Side-chain replacements in a minibinder against the giant hemoglobin B chain of Riftia pachyptila

Target, the hemoglobin B chain: DYVCGPLQRLKVKRQWAEAYGSGNSREEFGHFIWSHVFQHSPAARDMFKRVRGDNIHTPAFRAHATRVLGGLDMCIALLDDEPVLNTQLAHLAKQHETRGVEAAHYDTVNHAVMMGVENVIGSEVFDQDAWKPCLNVITNGIQG

Starting minibinder, 81 residues: GPLDDIRDPDPDFNRFLRLLYEYYTRMFLDYSGDPEGARRASDLLRRFLKRNKEFYKKLFRFTKEAGLYSEDNEEFFSFEF

A model of the two together, with the target as the first chain:
């Protein structure tokens, strides 16, 4: 229903910059996301045994959560540079090729990200109509 | 070099940042075949590392604390979902 067009991409970049603030808030943001993901999809932990998905407070999982935020931050920064964005997404797709991640998992992660941003910037400011389609551009690119 | 303005007293952390930068620079060139696009991506990564130095120090610390740090492990030099 909604399109990730140029204006939506700029809106997402602006709201992300506001929500994804200093380094301390970023660790809390990552914790919020993965707590939500595993609360909604406990079986998803089986896909993350390599990084200790059984305990999101371990250094291994915290490193994973940090890499995911870094990857998302890079993709959002590239929303207005489609050739470079597509290169990043192709690399991410290769990384995820053999992990057996279901499409529903990406939807759960996207929802958790949106909740995290909304929690920081407020429901009256958060633009779901921009965020949903633009996060789908990113996660669809990762799925190939 | 390109990371001179974000150097840290910890030489192991500086090496981590350099390897991360070199990995992404090589990856973008290899995947895109577009030197201009790769340059834009490398510039973005440089600014990203500068702005987020404390964030990457935490990543480095967590990775070493977990016993998972390896210069040969592509996972620690790439992002994922």
């Amino acid at each position: 229903d909604y399109v990730c067009g140029p204006l939506q991409r700029l809106k997402v970049k602006r709201q992300w910059a506001e929500a994804y603030g200093s380094g301390n808030s970023r660790e809390e943001f990552g914790h919020f996301i993965w707590s939500h993901v595993f609360q909604h999809s406990p079986a998803a932990r089986d896909m993350f045994k390599r990084v200790r998905g059984d305990n999101i407070h371990t250094p291994a999982f915290r490193a994973h959560a940090t890499r995911v935020l870094g990857g998302l931050d890079m993709c959002i920064a590239l929303l207005d540079d489609e050739p470079v964005l597509n290169t990043q997404l192709a690399h991410l797709a290769k990384q995820h090729e053999t992990r057996g991640v279901e499409a529903a998992h990406y939807d759960t992660v996207n929802h958790a990200v949106m909740m995290g941003v909304e929690n920081v910037i407020g429901s009256e400011v958060f633009d779901q109509d921009a965020w949903k389609p633009c996060l789908n551009v990113i996660t669809n690119g990762i799925q190939g | 070099g390109p990371l001179d303005d974000i150097r840290d007293p910890d030489p192991d952390f500086n090496r981590f940042l350099r390897l991360l930068y070199e990995y992404y620079t090589r990856m973008f060139l290899d995947y895109s075949g577009d030197p201009e696009g790769a340059r834009r991506a490398s510039d973005l990564l440089r600014r990203f590392l500068k702005r987020n130095k404390e964030f990457y120090k935490k990543l480095f610390r967590f990775t070493k604390e977990a016993g998972l740090y390896s210069e040969d492990n592509e996972e620690f030099f790439s992002f994922e979902f």

The site was mostly helical. The binder's first helix lay against the target from V84 to H91, its second ran across a surface including target P59, A63 and M74, and its C-terminal loop reached toward target R50, H96 and R99.

All structures and binding effects here were computed, not measured. Each mutant was built on the best design so far, called the reference, and compared with it.

1. Relative to the starting design, F55→E with F62→L was predicted to favor complex formation. Both sat in helix 2, where E55 retained the contacts with target R26 and T66, and L62 stayed against target P59, R62 and A63 while giving up E27. Glutamate may have suited the nearby arginine, and leucine may have fitted more easily than a ring, but neither was tested alone. This mutant became the reference.

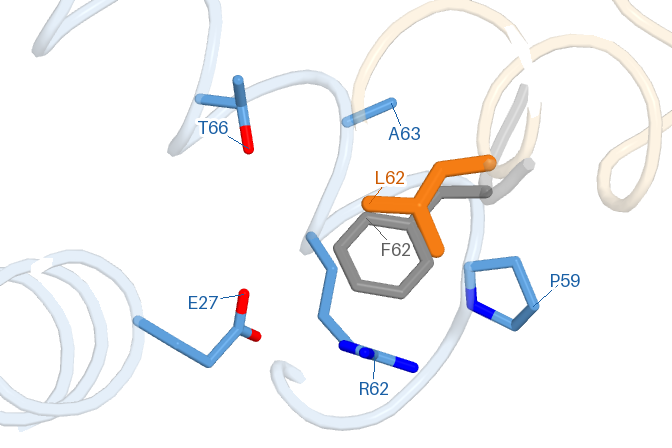
F62→L beside target E27, P59, R62, A63 and T66, with the old side chain gray, the new one orange and target residues blue. Here and below, any dashes link polar atoms that lie close in one sampled model; a bond that most other predictions lack is treated as absent in the text.

2. Predicted binding strength for the L62→I, E65→L mutant was lower than for the reference. In helix 2, I62 reached only target P59, losing R62 and A63, while L65 lost the glutamate's contact with target P59. Isoleucine branches closer to the backbone than leucine and may have covered this patch less well, although either replacement could have been responsible. Neither was kept.

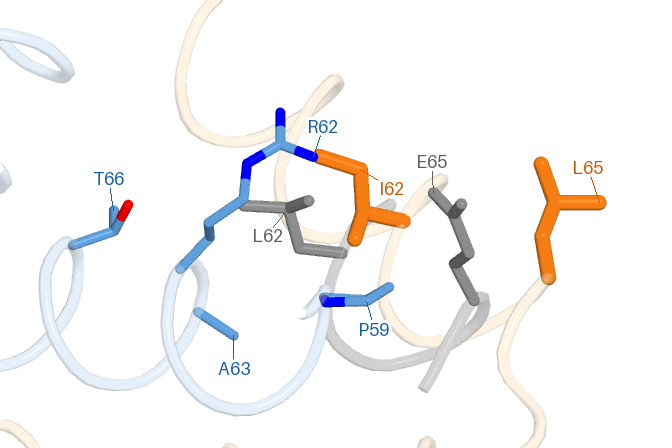
L62→I and E65→L beside target P59, R62, A63 and T66.

3. According to the model, L45→F with E65→M likely had little effect on binding. In helix 2, F45 rested on target M74, which leucine had only grazed, and M65 touched target P59 as glutamate had. Binder E80 meanwhile lost its salt bridge to target R50, so gains and losses may have cancelled. The reference stayed.

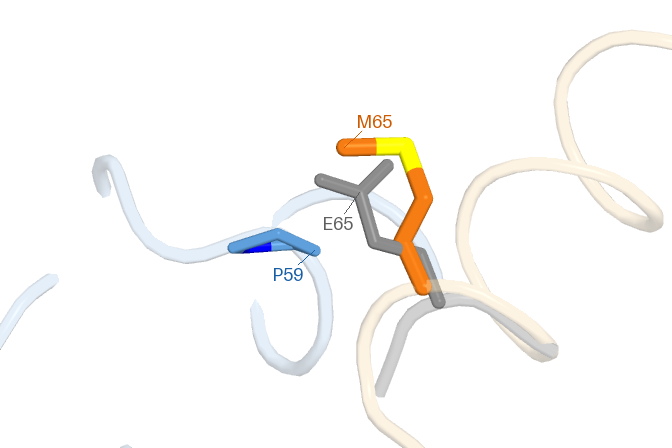
E65→M next to target P59.

4. Once S78→N and E80→D were made, the modelled interaction remained about as strong as in the reference. In the binder's tail, N78 preserved the hydrogen bond to target Q95. The shorter D80 still paired with target R99 but lost the salt bridges to R50 and R67 and a hydrogen bond to H64, suggesting that the full network was dispensable. The pair was dropped.

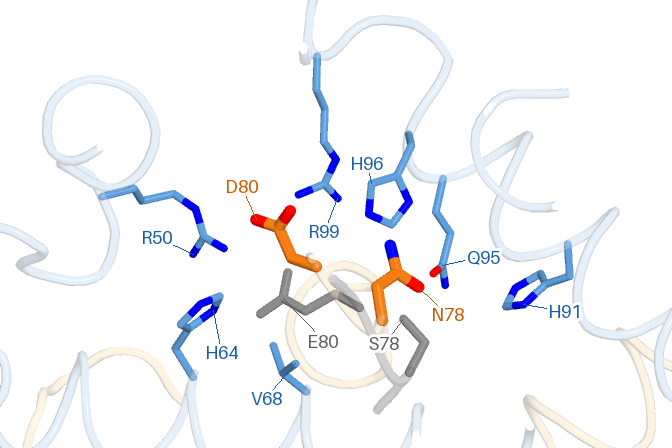
S78→N and E80→D among target R50, H64, Q95 and R99.

5. R40→E with F79→T left predicted affinity about as it was. In helix 2, E40 turned a salt bridge with target D81 into a meeting of like charges, but touched target V84. In the tail, T79 gave up target G70, G71 and M74 while gaining V68, L92 and backbone hydrogen bonds to Q95 and H96, which perhaps compensated. The reference was unchanged.

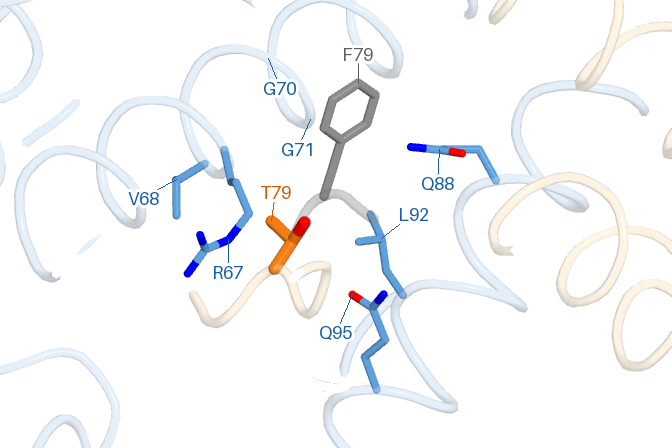
F79→T among target R67, V68, G70, G71, L92 and Q95.

6. Engagement of the target by the Y31→V, L44→F mutant intensified in the prediction. In helix 1, the reference's Y31 had touched target T87, whereas V31 sat against A90 and H91. In helix 2, F44 extended leucine's contact with target L78 to M74, A77 and V84. The ring plausibly filled that hydrophobic patch while the smaller valine let helix 1 settle, though their contributions could not be separated. Both were carried forward.

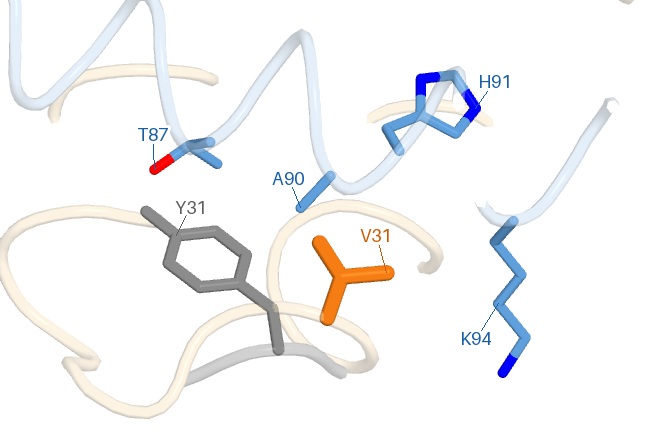
Y31→V near target T87, A90, H91 and K94, with the old binder laid onto the new pose.

7. Relative to the new reference, Y23→S with S32→L seemed to leave modelled complex formation unaffected. S23 in helix 1 lost tyrosine's hydrogen bond to target Q95. In the following loop, L32 leaned on target P83, where serine had merely brushed T87. The new nonpolar contact may have offset the lost bond, or both mattered little. Neither replacement was retained.

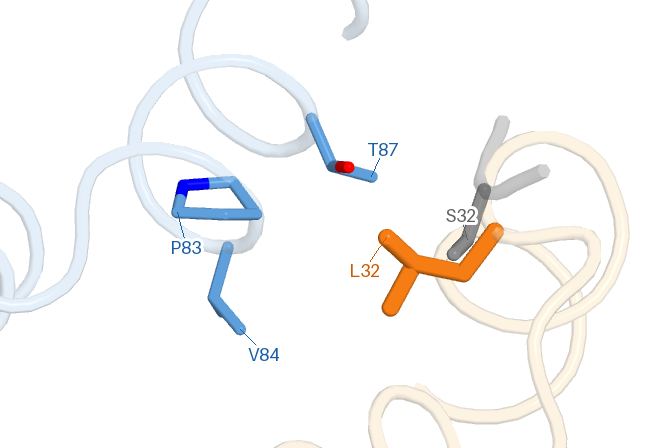
S32→L near target P83, V84 and T87, with the old binder superimposed on the new pose.

8. Computed binding strength for the F28→L, S78→N mutant was about level with the reference. L28 in helix 1 held on to target T87 but no longer reached Q88 or H91. In the tail, N78 exchanged a backbone hydrogen bond to target R67 for hydrogen bonds to H91 and Q95, possibly making up for the missing ring. The reference stood.

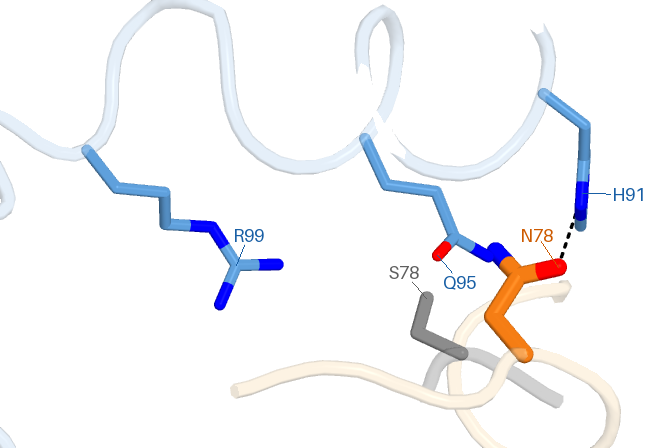
S78→N beside target H91, Q95 and R99.

9. Going by the model, A66→S with E80→F likely made no real difference to binding. S66 in helix 2 touched target P59 and A60 just as alanine had. In the tail, F80 abandoned the salt bridges to target R50 and R99 for a hydrophobic pocket that included V68, L72, L92, Y106 and I142. Burial may simply have substituted for charge pairing. The mutant was set aside.

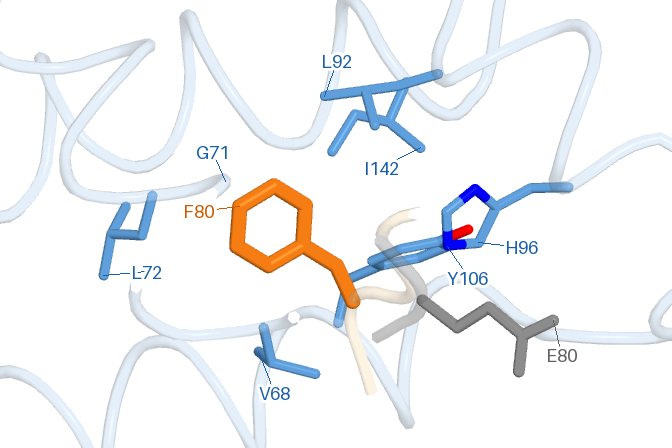
E80→F among target V68, L72, L92, Y106 and I142, with the old binder overlaid on the new pose.

10. With P9→E and F48→N in place, the predicted interaction was preserved. Binder position 9, in a loop, made no lasting target contact either way. N48 in helix 2 stayed on target M74 but lost D73, which suggested that the phenyl ring had contributed little. The reference was kept.

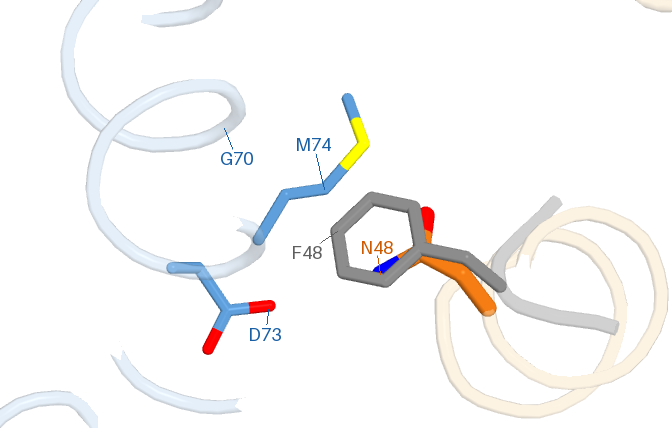
F48→N beside target G70, D73 and M74.

11. Y24→Q with E80→K left the expected affinity essentially unchanged. Q24 in helix 1 remained against target H91 and added a hydrogen bond to it. K80 lost the salt bridges to target R50 and R99 and lay against Q95 and H96 instead. The tail apparently could rearrange around even a charge reversal. Neither replacement went forward.

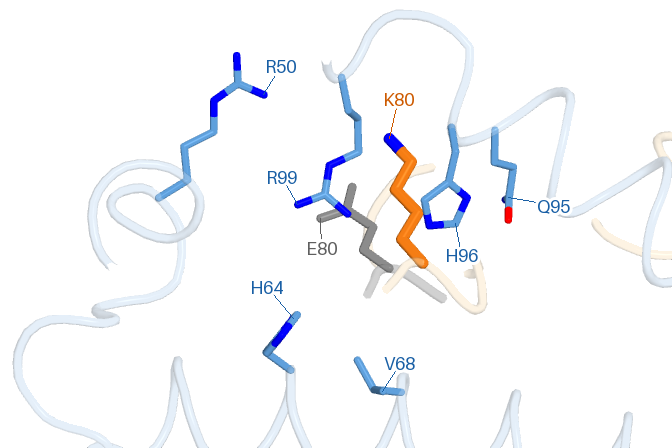
E80→K among target R50, Q95, H96 and R99.

12. Modelled engagement by the F48→S, T63→L mutant persisted at about the reference level. In helix 2, S48 lost target D73 and scarcely reached M74, while L63 made fuller contact with target A63 than threonine had. Binder N52 also gained a hydrogen bond to target D73, perhaps helping to cover the loss. The reference remained.

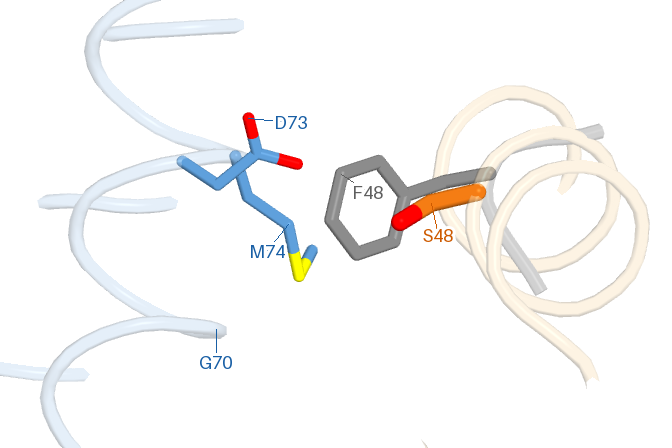
F48→S beside target G70, D73 and M74.

13. Relative to the reference, G37→N with F48→Y was predicted to favor complex formation slightly. In helix 2, N37 reached target P83, where glycine had made no stable contact. Y48 kept the ring against target D73 and M74 and added a hydrogen bond to D73, presumably through its hydroxyl. Either addition could explain the small gain, and this mutant became the reference.

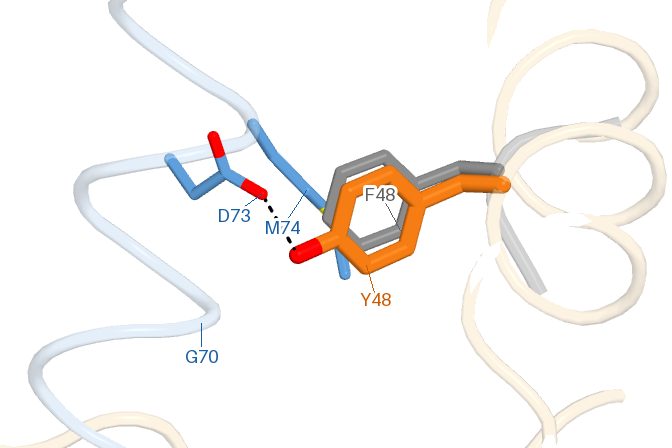
F48→Y beside target G70, D73 and M74.

14. Predicted binding strength for the Y23→L, E75→D mutant roughly matched the reference. L23 in helix 1 lost the hydrogen bond to target Q95, while D75 in the tail kept a salt bridge to target R50 and added one to R99. The trade may have been even, and neither replacement was adopted.

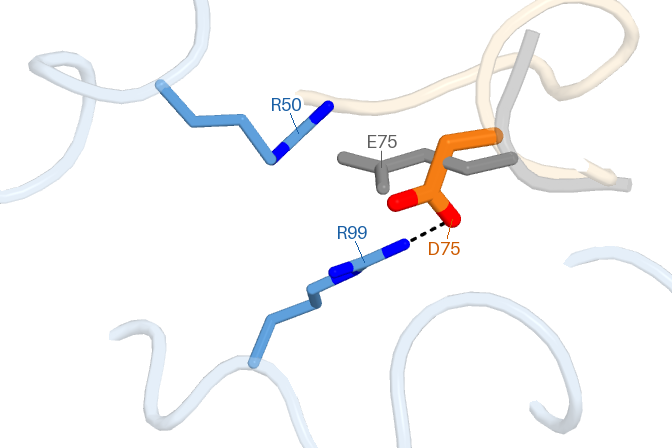
E75→D near target R50 and R99.

15. According to the model, N52→E with L62→V likely diminished binding. In helix 2, E52 converted a hydrogen bond with target R26 into a salt bridge, but brought negative charge close to target D73. V62 touched only target P59, as isoleucine had in mutant 2. Repulsion, reduced packing or both could have been the cause, and the pair was discarded.

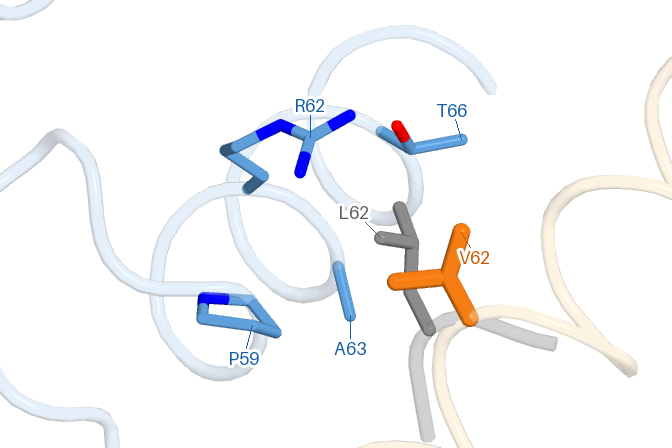
L62→V beside target P59, R62, A63 and T66.

The best design overall was mutant 13, which carried Y31→V, G37→N, L44→F, F48→Y, F55→E and F62→L and ranked far above the start in the predictions.

Final sequence: GPLDDIRDPDPDFNRFLRLLYEYYTRMFLDVSGDPENARRASDFLRRYLKRNKEEYKKLFRLTKEAGLYSEDNEEFFSFEF

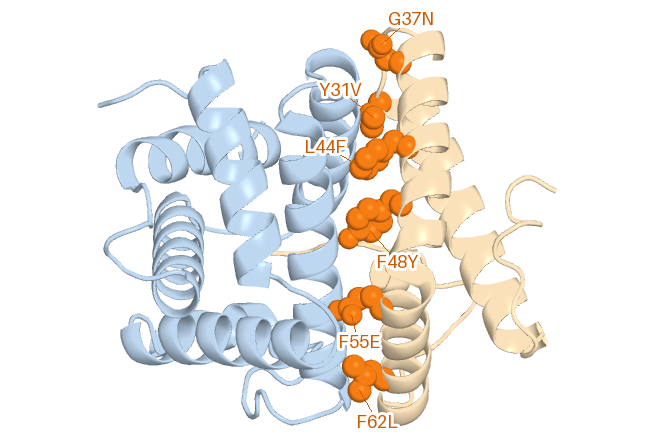
The final complex, with the target pale blue, the binder pale orange and side chains that differ from the start as orange spheres.

For this target, the predictions favored well-fitted nonpolar side chains along the binder's helices: a compact valine at 31 against target A90 and H91, phenylalanine at 44 over target M74, A77 and L78, and leucine at 62 across target P59, R62 and A63. They also favored glutamate at binder 55 and, slightly, asparagine at 37 together with a tyrosine at 48 that bonded to target D73. All arrived in pairs, so individual credit remained uncertain.

In the binder's tail, F79 lay against target M74 and L92, and F81 against target Y106, V109 and I142, but the replacements tried from 75 to 80 brought no net predicted change. The things to avoid appeared to be β-branched residues at binder 62, common to both mutants that ranked worse, and possibly their companions, leucine at 65 and an acid at 52 beside target D73.